Client: How does a small helical binder grip a surface where greasy side chains lie among charged ones? My target is an Rrf2 family transcriptional regulator from Planctomycetota, possibly just one domain.

Target: MISPHASARCLLPIARTNCSYADRPGQCDEKKEVIVKINQDFTMSVETVLFLKKRKNSDYLQASEIAKALNFSVGYLQKVIQMLSRQGIVECKRGRIGGVRVRAKVITLLDLWRATCGGLDYTDPVLDIMKRPLKAFADSMSKVVLYNRK

Starting binder: GEAEKMMEEALNQPPPELREKVKKQMEENKKKEANDPSKKANDAIKEAIEEAAERGLADELKSEIPQFIFLNFAFLFKDKEDQVEYLRWAAQQ

Backbone model:
């Protein structure tokens, strides 16, 4: 049932057939990967934003503090925070008074999906029939506001 | 048809408590207006599944269709805590 190719890590460590480790760690030229997948990166991002919303977002919080409160691995959470930071959703500050805080004024589920699951763009002709459902999902996600700073 | 069968199969995969919550949201979704985003999403998935079956693409979309159905169920929820609980389950599938 479960394919070895479905794992989150690249399963082909042979040097010639492997992904470019320097440019895209953990990315593989896996042809059978699902284009649209609910994953833990997405769900962690949702929980993190909702947690930060409750704390009024004026203060930086260390990733370790967030991870402890939500029972996440600190290392895994930091990966997700980097995804959110890359998209301007949160901002990070180094040092003992640093950490993470919300940067964007408005955060929707769609924003988190794009940051953690990649785009909603694909060009596979076989998957073209899923284009309308995907667009309908994007519309739905764009209407779910998780955070709004006045 | 084929869409209804596949959605029924997907509906039975969550734990019983989540399953009942999804069923409740699906019944409420049937009563919504055609322009409602969740109604449009549900209809779009059904249409895509029927088209895939008609064109003989079921094997090629075997991995994709369940994820689209799971997403459809996730976005039926009004309660944020229920939605997060469902998304956690779905992410493990």
């Amino acid at each position: 049932m479960i394919s070895p190719h479905a794992s989150a890590r690249c399963l082909l460590p042979i040097a010639r057939t492997n992904c470019s480790y320097a440019d895209r760690p953990g990315q593989c030229d896996e042809k059978k990967e699902v284009i649209v997948k609910i994953n833990q990166d997405f769900t962690m991002s949702v929980e993190t934003v909702l947690f930060l919303k409750k704390r009024k977002n004026s203060d930086y919080l260390q990733a370790s503090e967030i991870a402890k409160a939500l029972n996440f691995s600190v290392g895994y959470l930091q990966k997700v925070i980097q995804m959110l930071s890359r998209q301007g959703i949160v901002e990070c500050k180094r040092g003992r008074i640093g950490g993470v805080r919300v940067r964007a004024k408005v955060i929707t589920l769609l924003d988190l999906w794009r940051a953690t699951c990649g785009g909603l763009d694909y060009t596979d002709p076989v998957l073209d029939i899923m284009k309308r459902p995907l667009k309908a999902f994007a519309d739905s996600m764009s209407k779910v506001v998780l955070y709004n700073r006045k | 048809g084929e869409a209804e069968k596949m959605m029924e199969e997907a509906l039975n995969q969550p734990p019983p408590e989540l399953r009942e919550k999804v069923k409740k949201q699906m019944e409420e979704n049937k009563k919504k207006e055609a322009n409602d985003p969740s109604k449009k999403a549900n209809d779009a998935i059904k249409e895509a599944i029927e088209e895939a079956a008609e064109r003989g693409l079921a094997d090629e979309l075997k991995s994709e269709i369940p994820q689209f159905i799971f997403l459809n169920f996730a976005f039926l929820f009004k309660d944020k805590e229920d939605q997060v609980e469902y998304l956690r389950w779905a992410a493990q599938q």

Consultant: It has to cover the greasy parts without stranding charges away from water. Every structure and binding change here is computed by a model, not measured.

Client: Does swapping the binder's phenylalanine 68 to tryptophan and leucine 71 to isoleucine weaken or strengthen the association?

Consultant: It is predicted to weaken it greatly, leaving no reliable placement. Phe68 lay against target Val36, Met130, Leu134 and Phe137, and Leu71 against target Ile38, Trp113 and Phe137. Extra bulk or altered branching could spoil that fit. The start remains the working design.

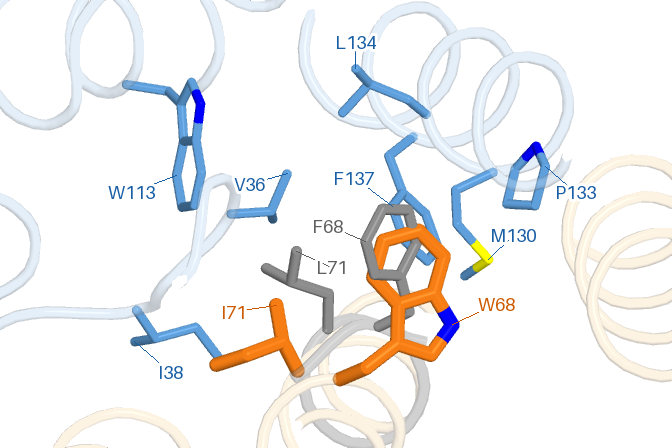
Tryptophan 68 and isoleucine 71 laid onto the earlier pose near target Trp113 and Phe137, with old side chains gray, new ones orange and target residues blue. Throughout, dashed lines are the polar contacts of just the one model drawn; a bond that most other predictions lack is treated as absent in the text.

Client: Would you expect glutamate 60 to lysine, phenylalanine 68 to leucine and alanine 91 to serine to loosen the hold?

Consultant: No, the modelled hold tightens, and all three carry forward. Leu68 keeps target Val36, Met130 and Phe137 but gives up Leu134, while Lys60 and Ser91 keep their predecessors' partners. This step alone can't assign credit.

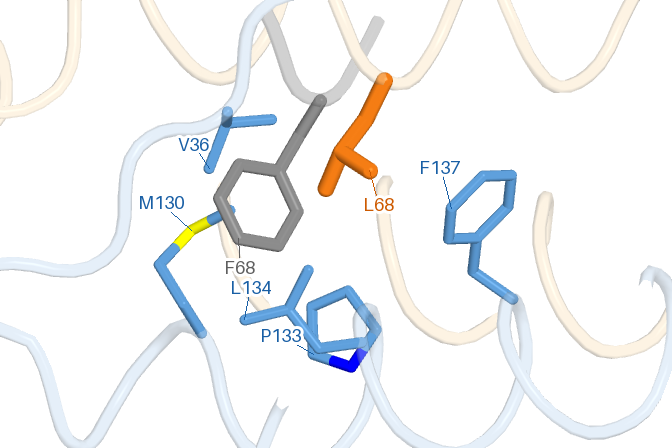
Phenylalanine 68 to leucine, with target Val36, Met130 and Phe137.

Client: Does arginine 55 to lysine reduce affinity?

Consultant: No, predicted affinity stays about level. Arginine's salt bridge to target Asp128 gives way to a faint contact with Ile129, so that bridge seems dispensable. Arg55 stays.

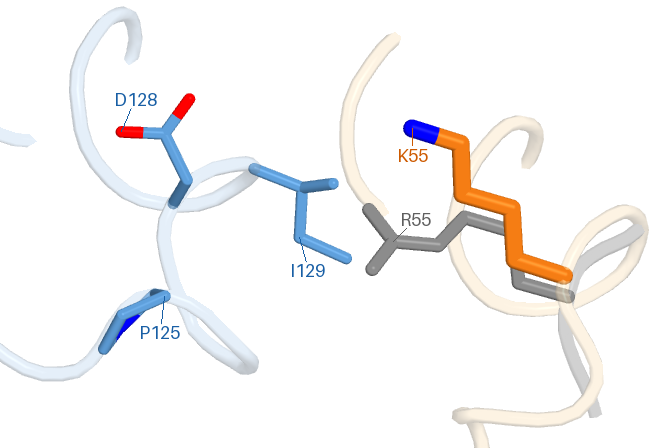
Arginine 55 to lysine, with target Asp128 and Ile129.

Client: Does isoleucine 65 to leucine weaken or strengthen binding?

Consultant: It strengthens it in the model, and joins the working design. Both side chains only graze target Met130, so contacts don't explain the gain. Leucine's greater liking for helices may help.

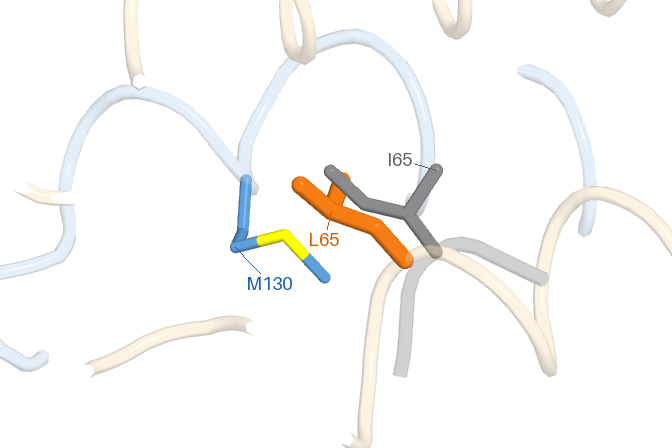
Isoleucine 65 to leucine, with target Met130.

Client: Would leucine 87 to alanine loosen the hold?

Consultant: Yes, the prediction is far worse, with no dependable binding arrangement. Leu87 rests on target Ile38 and Phe42, and a lone methyl probably leaves that greasy patch uncovered. Leucine stays.

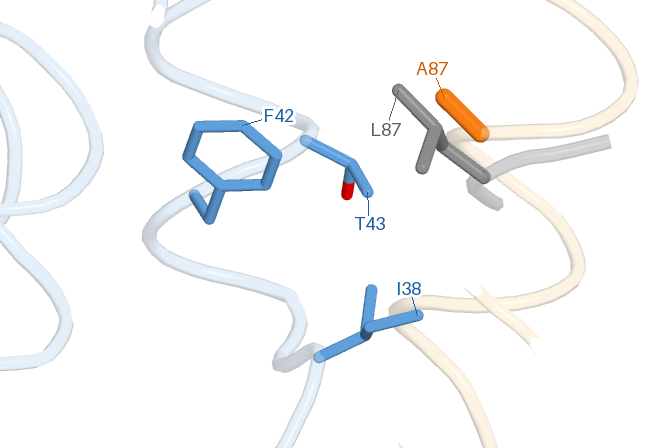
Leucine 87 to alanine, laid onto the earlier pose beside target Ile38 and Phe42.

Client: Do leucine 68 to arginine and asparagine 72 to alanine reduce affinity?

Consultant: Yes, predicted affinity falls sharply, and the model cannot settle on a complex. Both original residues touched target Phe137, and Leu68 also met Val36, Met130 and Pro133. Burying a charge there is a plausible cause, but trimming Asn72 may contribute. Neither is kept.

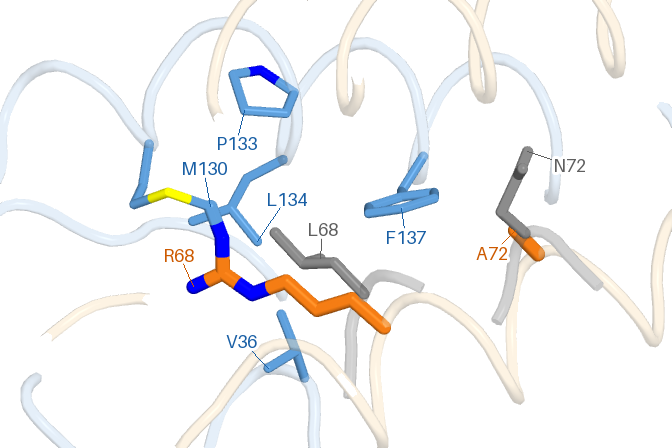
Leucine 68 to arginine and asparagine 72 to alanine, with target Met130 and Phe137.

Client: Does leucine 68 to phenylalanine, alone, weaken or strengthen the association?

Consultant: It weakens the computed association, so Leu68 stays. The ring reaches target Leu134 instead of Pro133, while binder Phe75 loses target Val144. The smaller, flexible leucine apparently fits better, which suggests it contributed to the earlier three-swap gain.

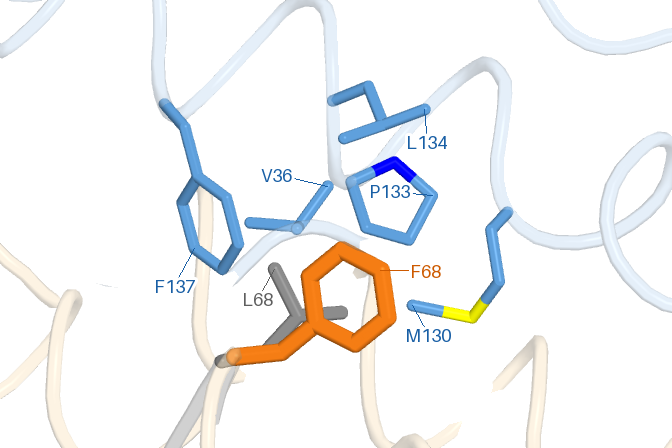
Leucine 68 to phenylalanine, with target Pro133, Leu134 and Phe137.

Client: Would you expect isoleucine 45 to leucine and glutamate 64 to aspartate to loosen the hold?

Consultant: No, the predicted hold tightens greatly, and both carry forward. Position 45 remains on target Phe137. Position 64 leaves target Met130 and hydrogen-bonds to Tyr122, perhaps a better home for a carboxylate. Either swap could be responsible.

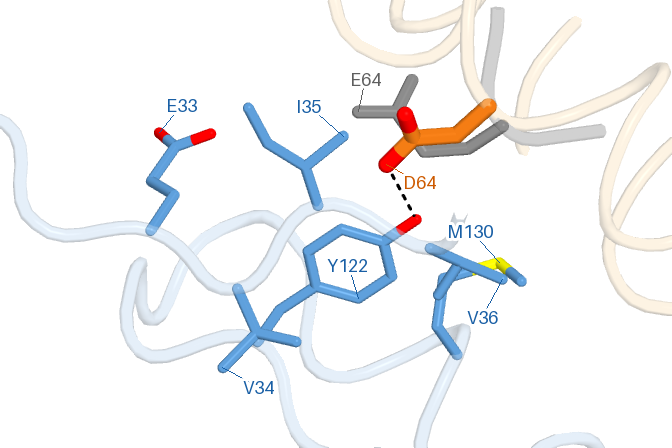
Glutamate 64 to aspartate, with target Tyr122 and Met130.

Client: Does alanine 90 to leucine reduce affinity?

Consultant: Yes, the model has it dropping steeply. Both residues touch target Ile38, but with leucine, binder Gln67 loses its hydrogen bond to the Ile38 backbone and its contact with target Lys37. The bulk may push that loop away. Ala90 stays.

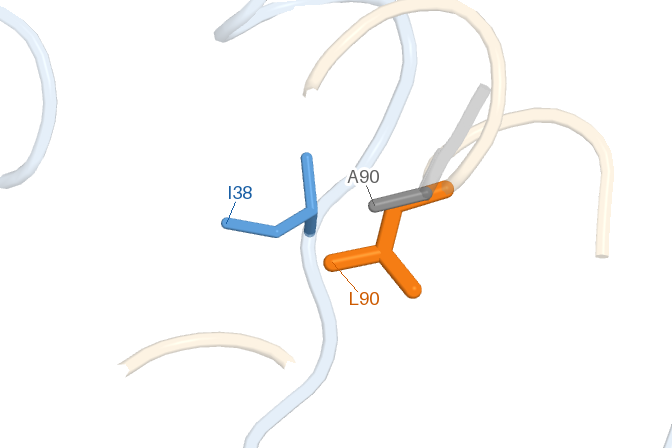
Alanine 90 to leucine, with target Ile38.

Client: Does leucine 45 to arginine weaken or strengthen binding?

Consultant: It greatly weakens predicted binding. Arginine keeps target Phe137, adds Ala136 and hydrogen-bonds to Ser140, but the binder shifts, and its Ala41 loses target Ala136 and Phe137. The long, charged chain seems to disturb the seating, so Leu45 remains.

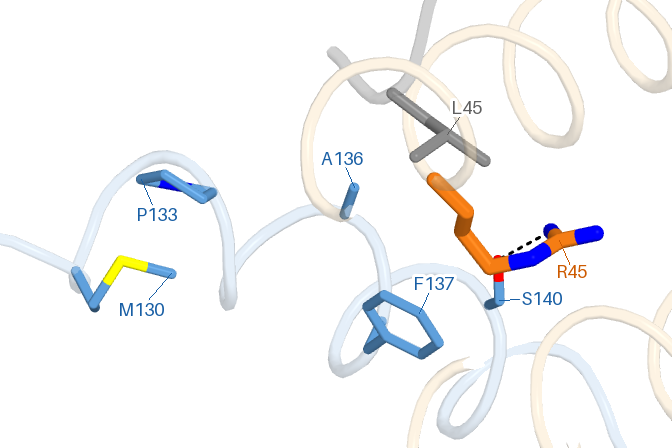
Leucine 45 to arginine, with target Ala136, Phe137 and Ser140.

Client: Would glutamate 47 to tyrosine, aspartate 64 to methionine and lysine 80 to serine loosen the hold?

Consultant: Yes, the computed hold loosens, and none is kept. Tyr47 forfeits the salt bridge to target Arg132. Met64 touches target Val36, Tyr122 and Met130 but loses the hydrogen bond. Ser80 drops target Leu146 and scarcely reaches Leu50. Any of these could matter.

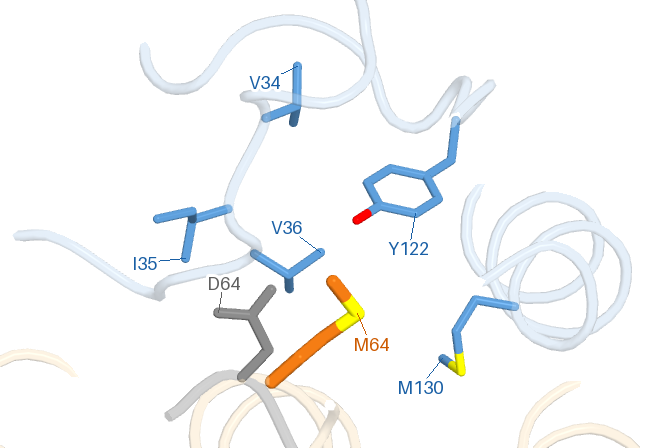
Aspartate 64 to methionine, with target Val36, Tyr122 and Met130.

Client: Does phenylalanine 75 to isoleucine reduce affinity?

Consultant: No, it raises predicted affinity and enters the working design. Isoleucine keeps target Met141 and gives up Leu109. Lost contact doesn't explain a gain, though a compact side chain may sit more comfortably than the ring.

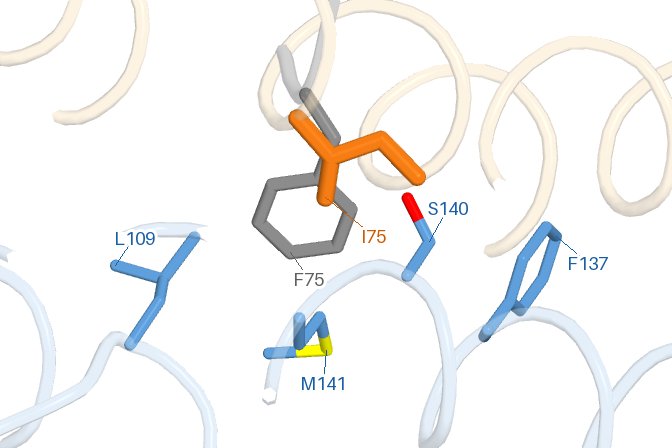
Phenylalanine 75 to isoleucine, with target Leu109 and Met141.

Client: Do leucine 45 to threonine and lysine 60 to alanine weaken or strengthen the association?

Consultant: They weaken it severely in the prediction, which yields no trustworthy pose. Leu45 covered target Phe137, while Lys60 only brushed target Glu33 and Val126. That makes the short, polar threonine the likelier cause, though it isn't isolated. Both are dropped.

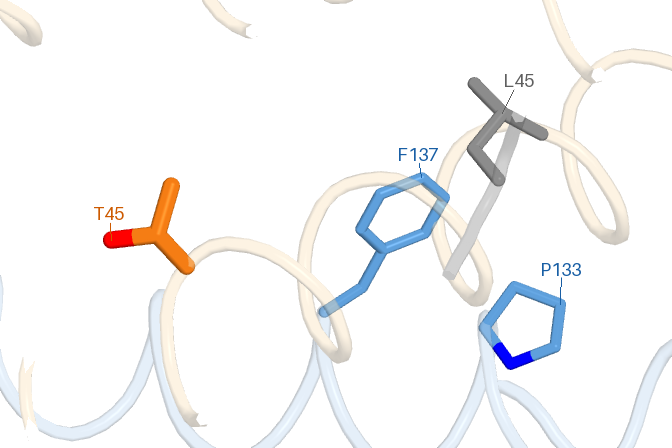
Leucine 45 to threonine, laid onto the earlier pose by target Pro133 and Phe137.

Client: Would you expect glutamine 83 to asparagine to loosen the hold?

Consultant: Yes, the modelled hold loosens, so Gln83 stays. Glutamine skims target Leu109, Val144 and Leu146, whereas the shorter asparagine skims Val46. Reach may matter, but such light contacts explain little.

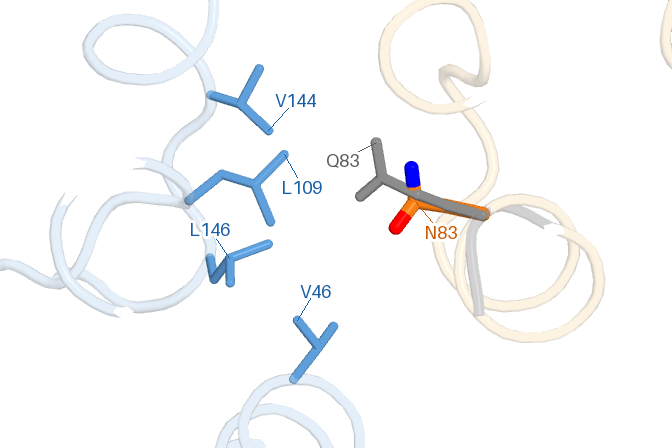
Glutamine 83 to asparagine, with target Val46, Leu109, Val144 and Leu146.

Client: Do alanine 41 to isoleucine, aspartate 64 to isoleucine and arginine 88 to tyrosine reduce affinity?

Consultant: Yes, predicted affinity falls a long way, and all are discarded. Ile41 adds target Ser140 to Ala136 and Phe137. Ile64 presses on target Val34 and Val36, which aspartate only grazed. Tyr88 keeps target Thr43 but loses the salt bridge to target Glu47. Crowding is possible, but the blame can't be divided.

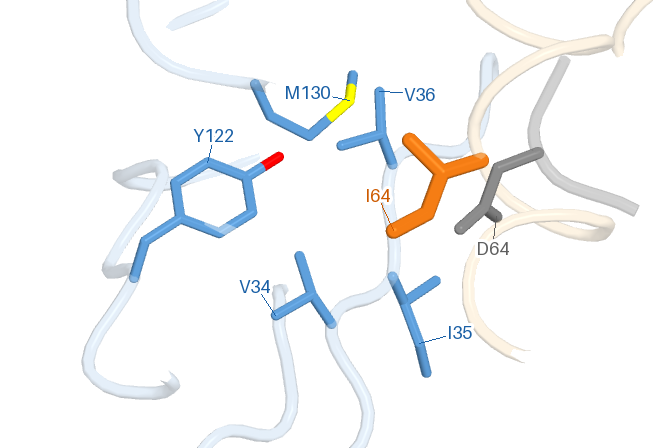
Aspartate 64 to isoleucine, with target Val34 and Val36.

Client: Does leucine 87 to phenylalanine weaken or strengthen binding?

Consultant: It weakens it in the model. The ring keeps target Ile38, Phe42 and Thr43 and adds Leu109, but binder Gln67 loses target Lys37, and binder Arg55 loses target Ile129. With alanine also worse, this spot appears sized for leucine, which stays.

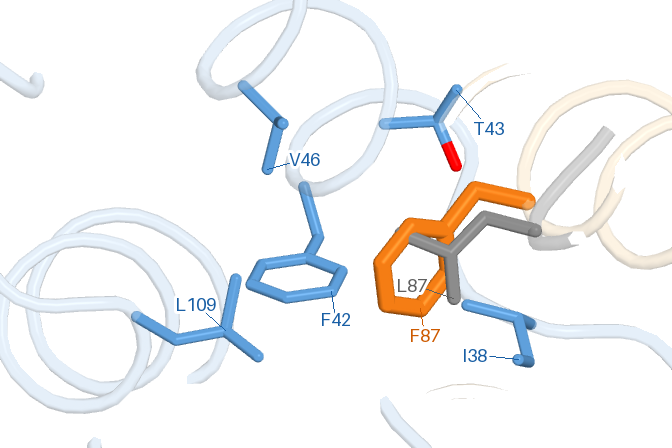
Leucine 87 to phenylalanine, with target Ile38, Phe42, Thr43 and Leu109.

Client: Would arginine 88 to asparagine loosen the hold?

Consultant: No, the expected hold is about the same. Hydrogen bonds to target Thr43 and Glu47 replace the salt bridge, so a neutral polar group seems sufficient. The working design keeps Arg88.

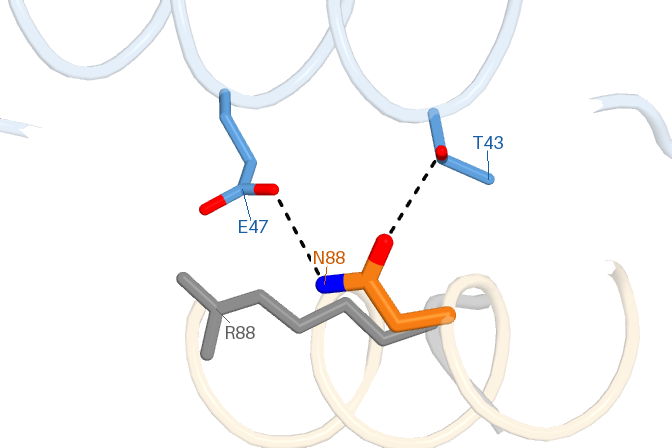
Arginine 88 to asparagine, with target Thr43 and Glu47.

Client: Does proline 37 to valine reduce affinity?

Consultant: No, computed affinity is essentially unchanged. Both touch target Ser140 and Lys143, suggesting the proline ring isn't essential. Pro37 stays.

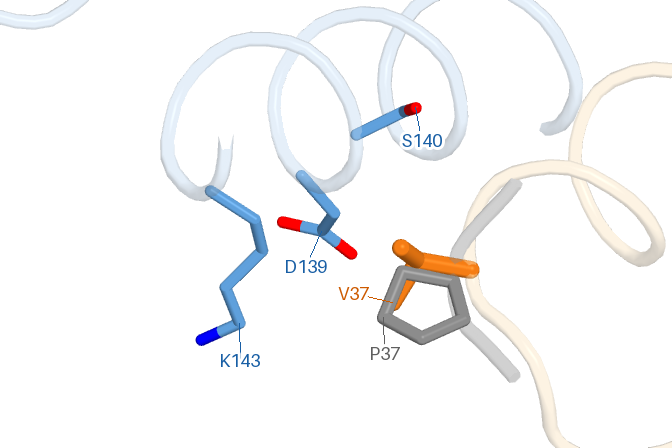
Proline 37 to valine, with target Ser140 and Lys143.

Client: Which design comes out best?

Consultant: The one with Leu45, Lys60, Asp64, Leu65, Leu68, Ile75 and Ser91. It is predicted to bind far better than the start, with a confidently modelled interface.

Its sequence: GEAEKMMEEALNQPPPELREKVKKQMEENKKKEANDPSKKANDALKEAIEEAAERGLADKLKSDLPQLIFLNFAILFKDKEDQVEYLRWASQQ

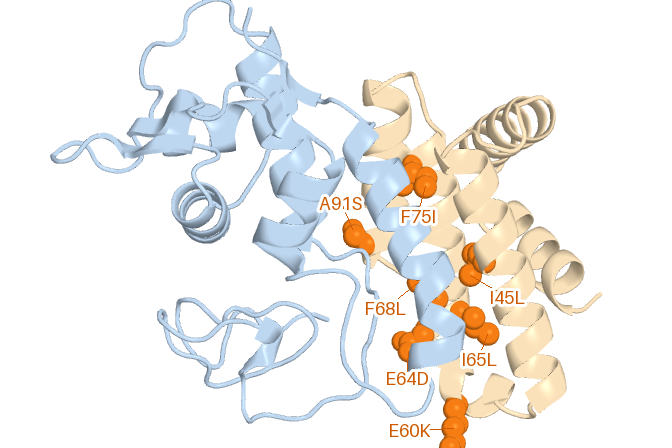
The final complex, target pale blue and binder pale orange, with side chains that differ from the start as orange spheres.

Client: So what does this target want from a binder?

Consultant: The predictions favor medium-sized aliphatic side chains on its greasy patches: binder Leu45, Leu68 and Leu71 around target Phe137, Ile75 on target Met141, and Leu87 on target Ile38 and Phe42. Leucine also suits binder position 65, and glutamine 83.

They favor a small residue at binder position 90, with Gln67 hydrogen-bonded to the target's Ile38 backbone. Binder Asp64 and the bridge from binder Glu47 to target Arg132 are worth retaining, though neither is tested alone and Asp64's bond to target Tyr122 comes and goes. Binder positions 37, 55 and 88 tolerate the alternatives tried.

They disfavor phenylalanine at binder positions 68, 75 and 87, alanine at 87, bulk at 90, and arginine at 45 or, less certainly, 68. Here a side chain that fits tends to outdo one that simply touches more.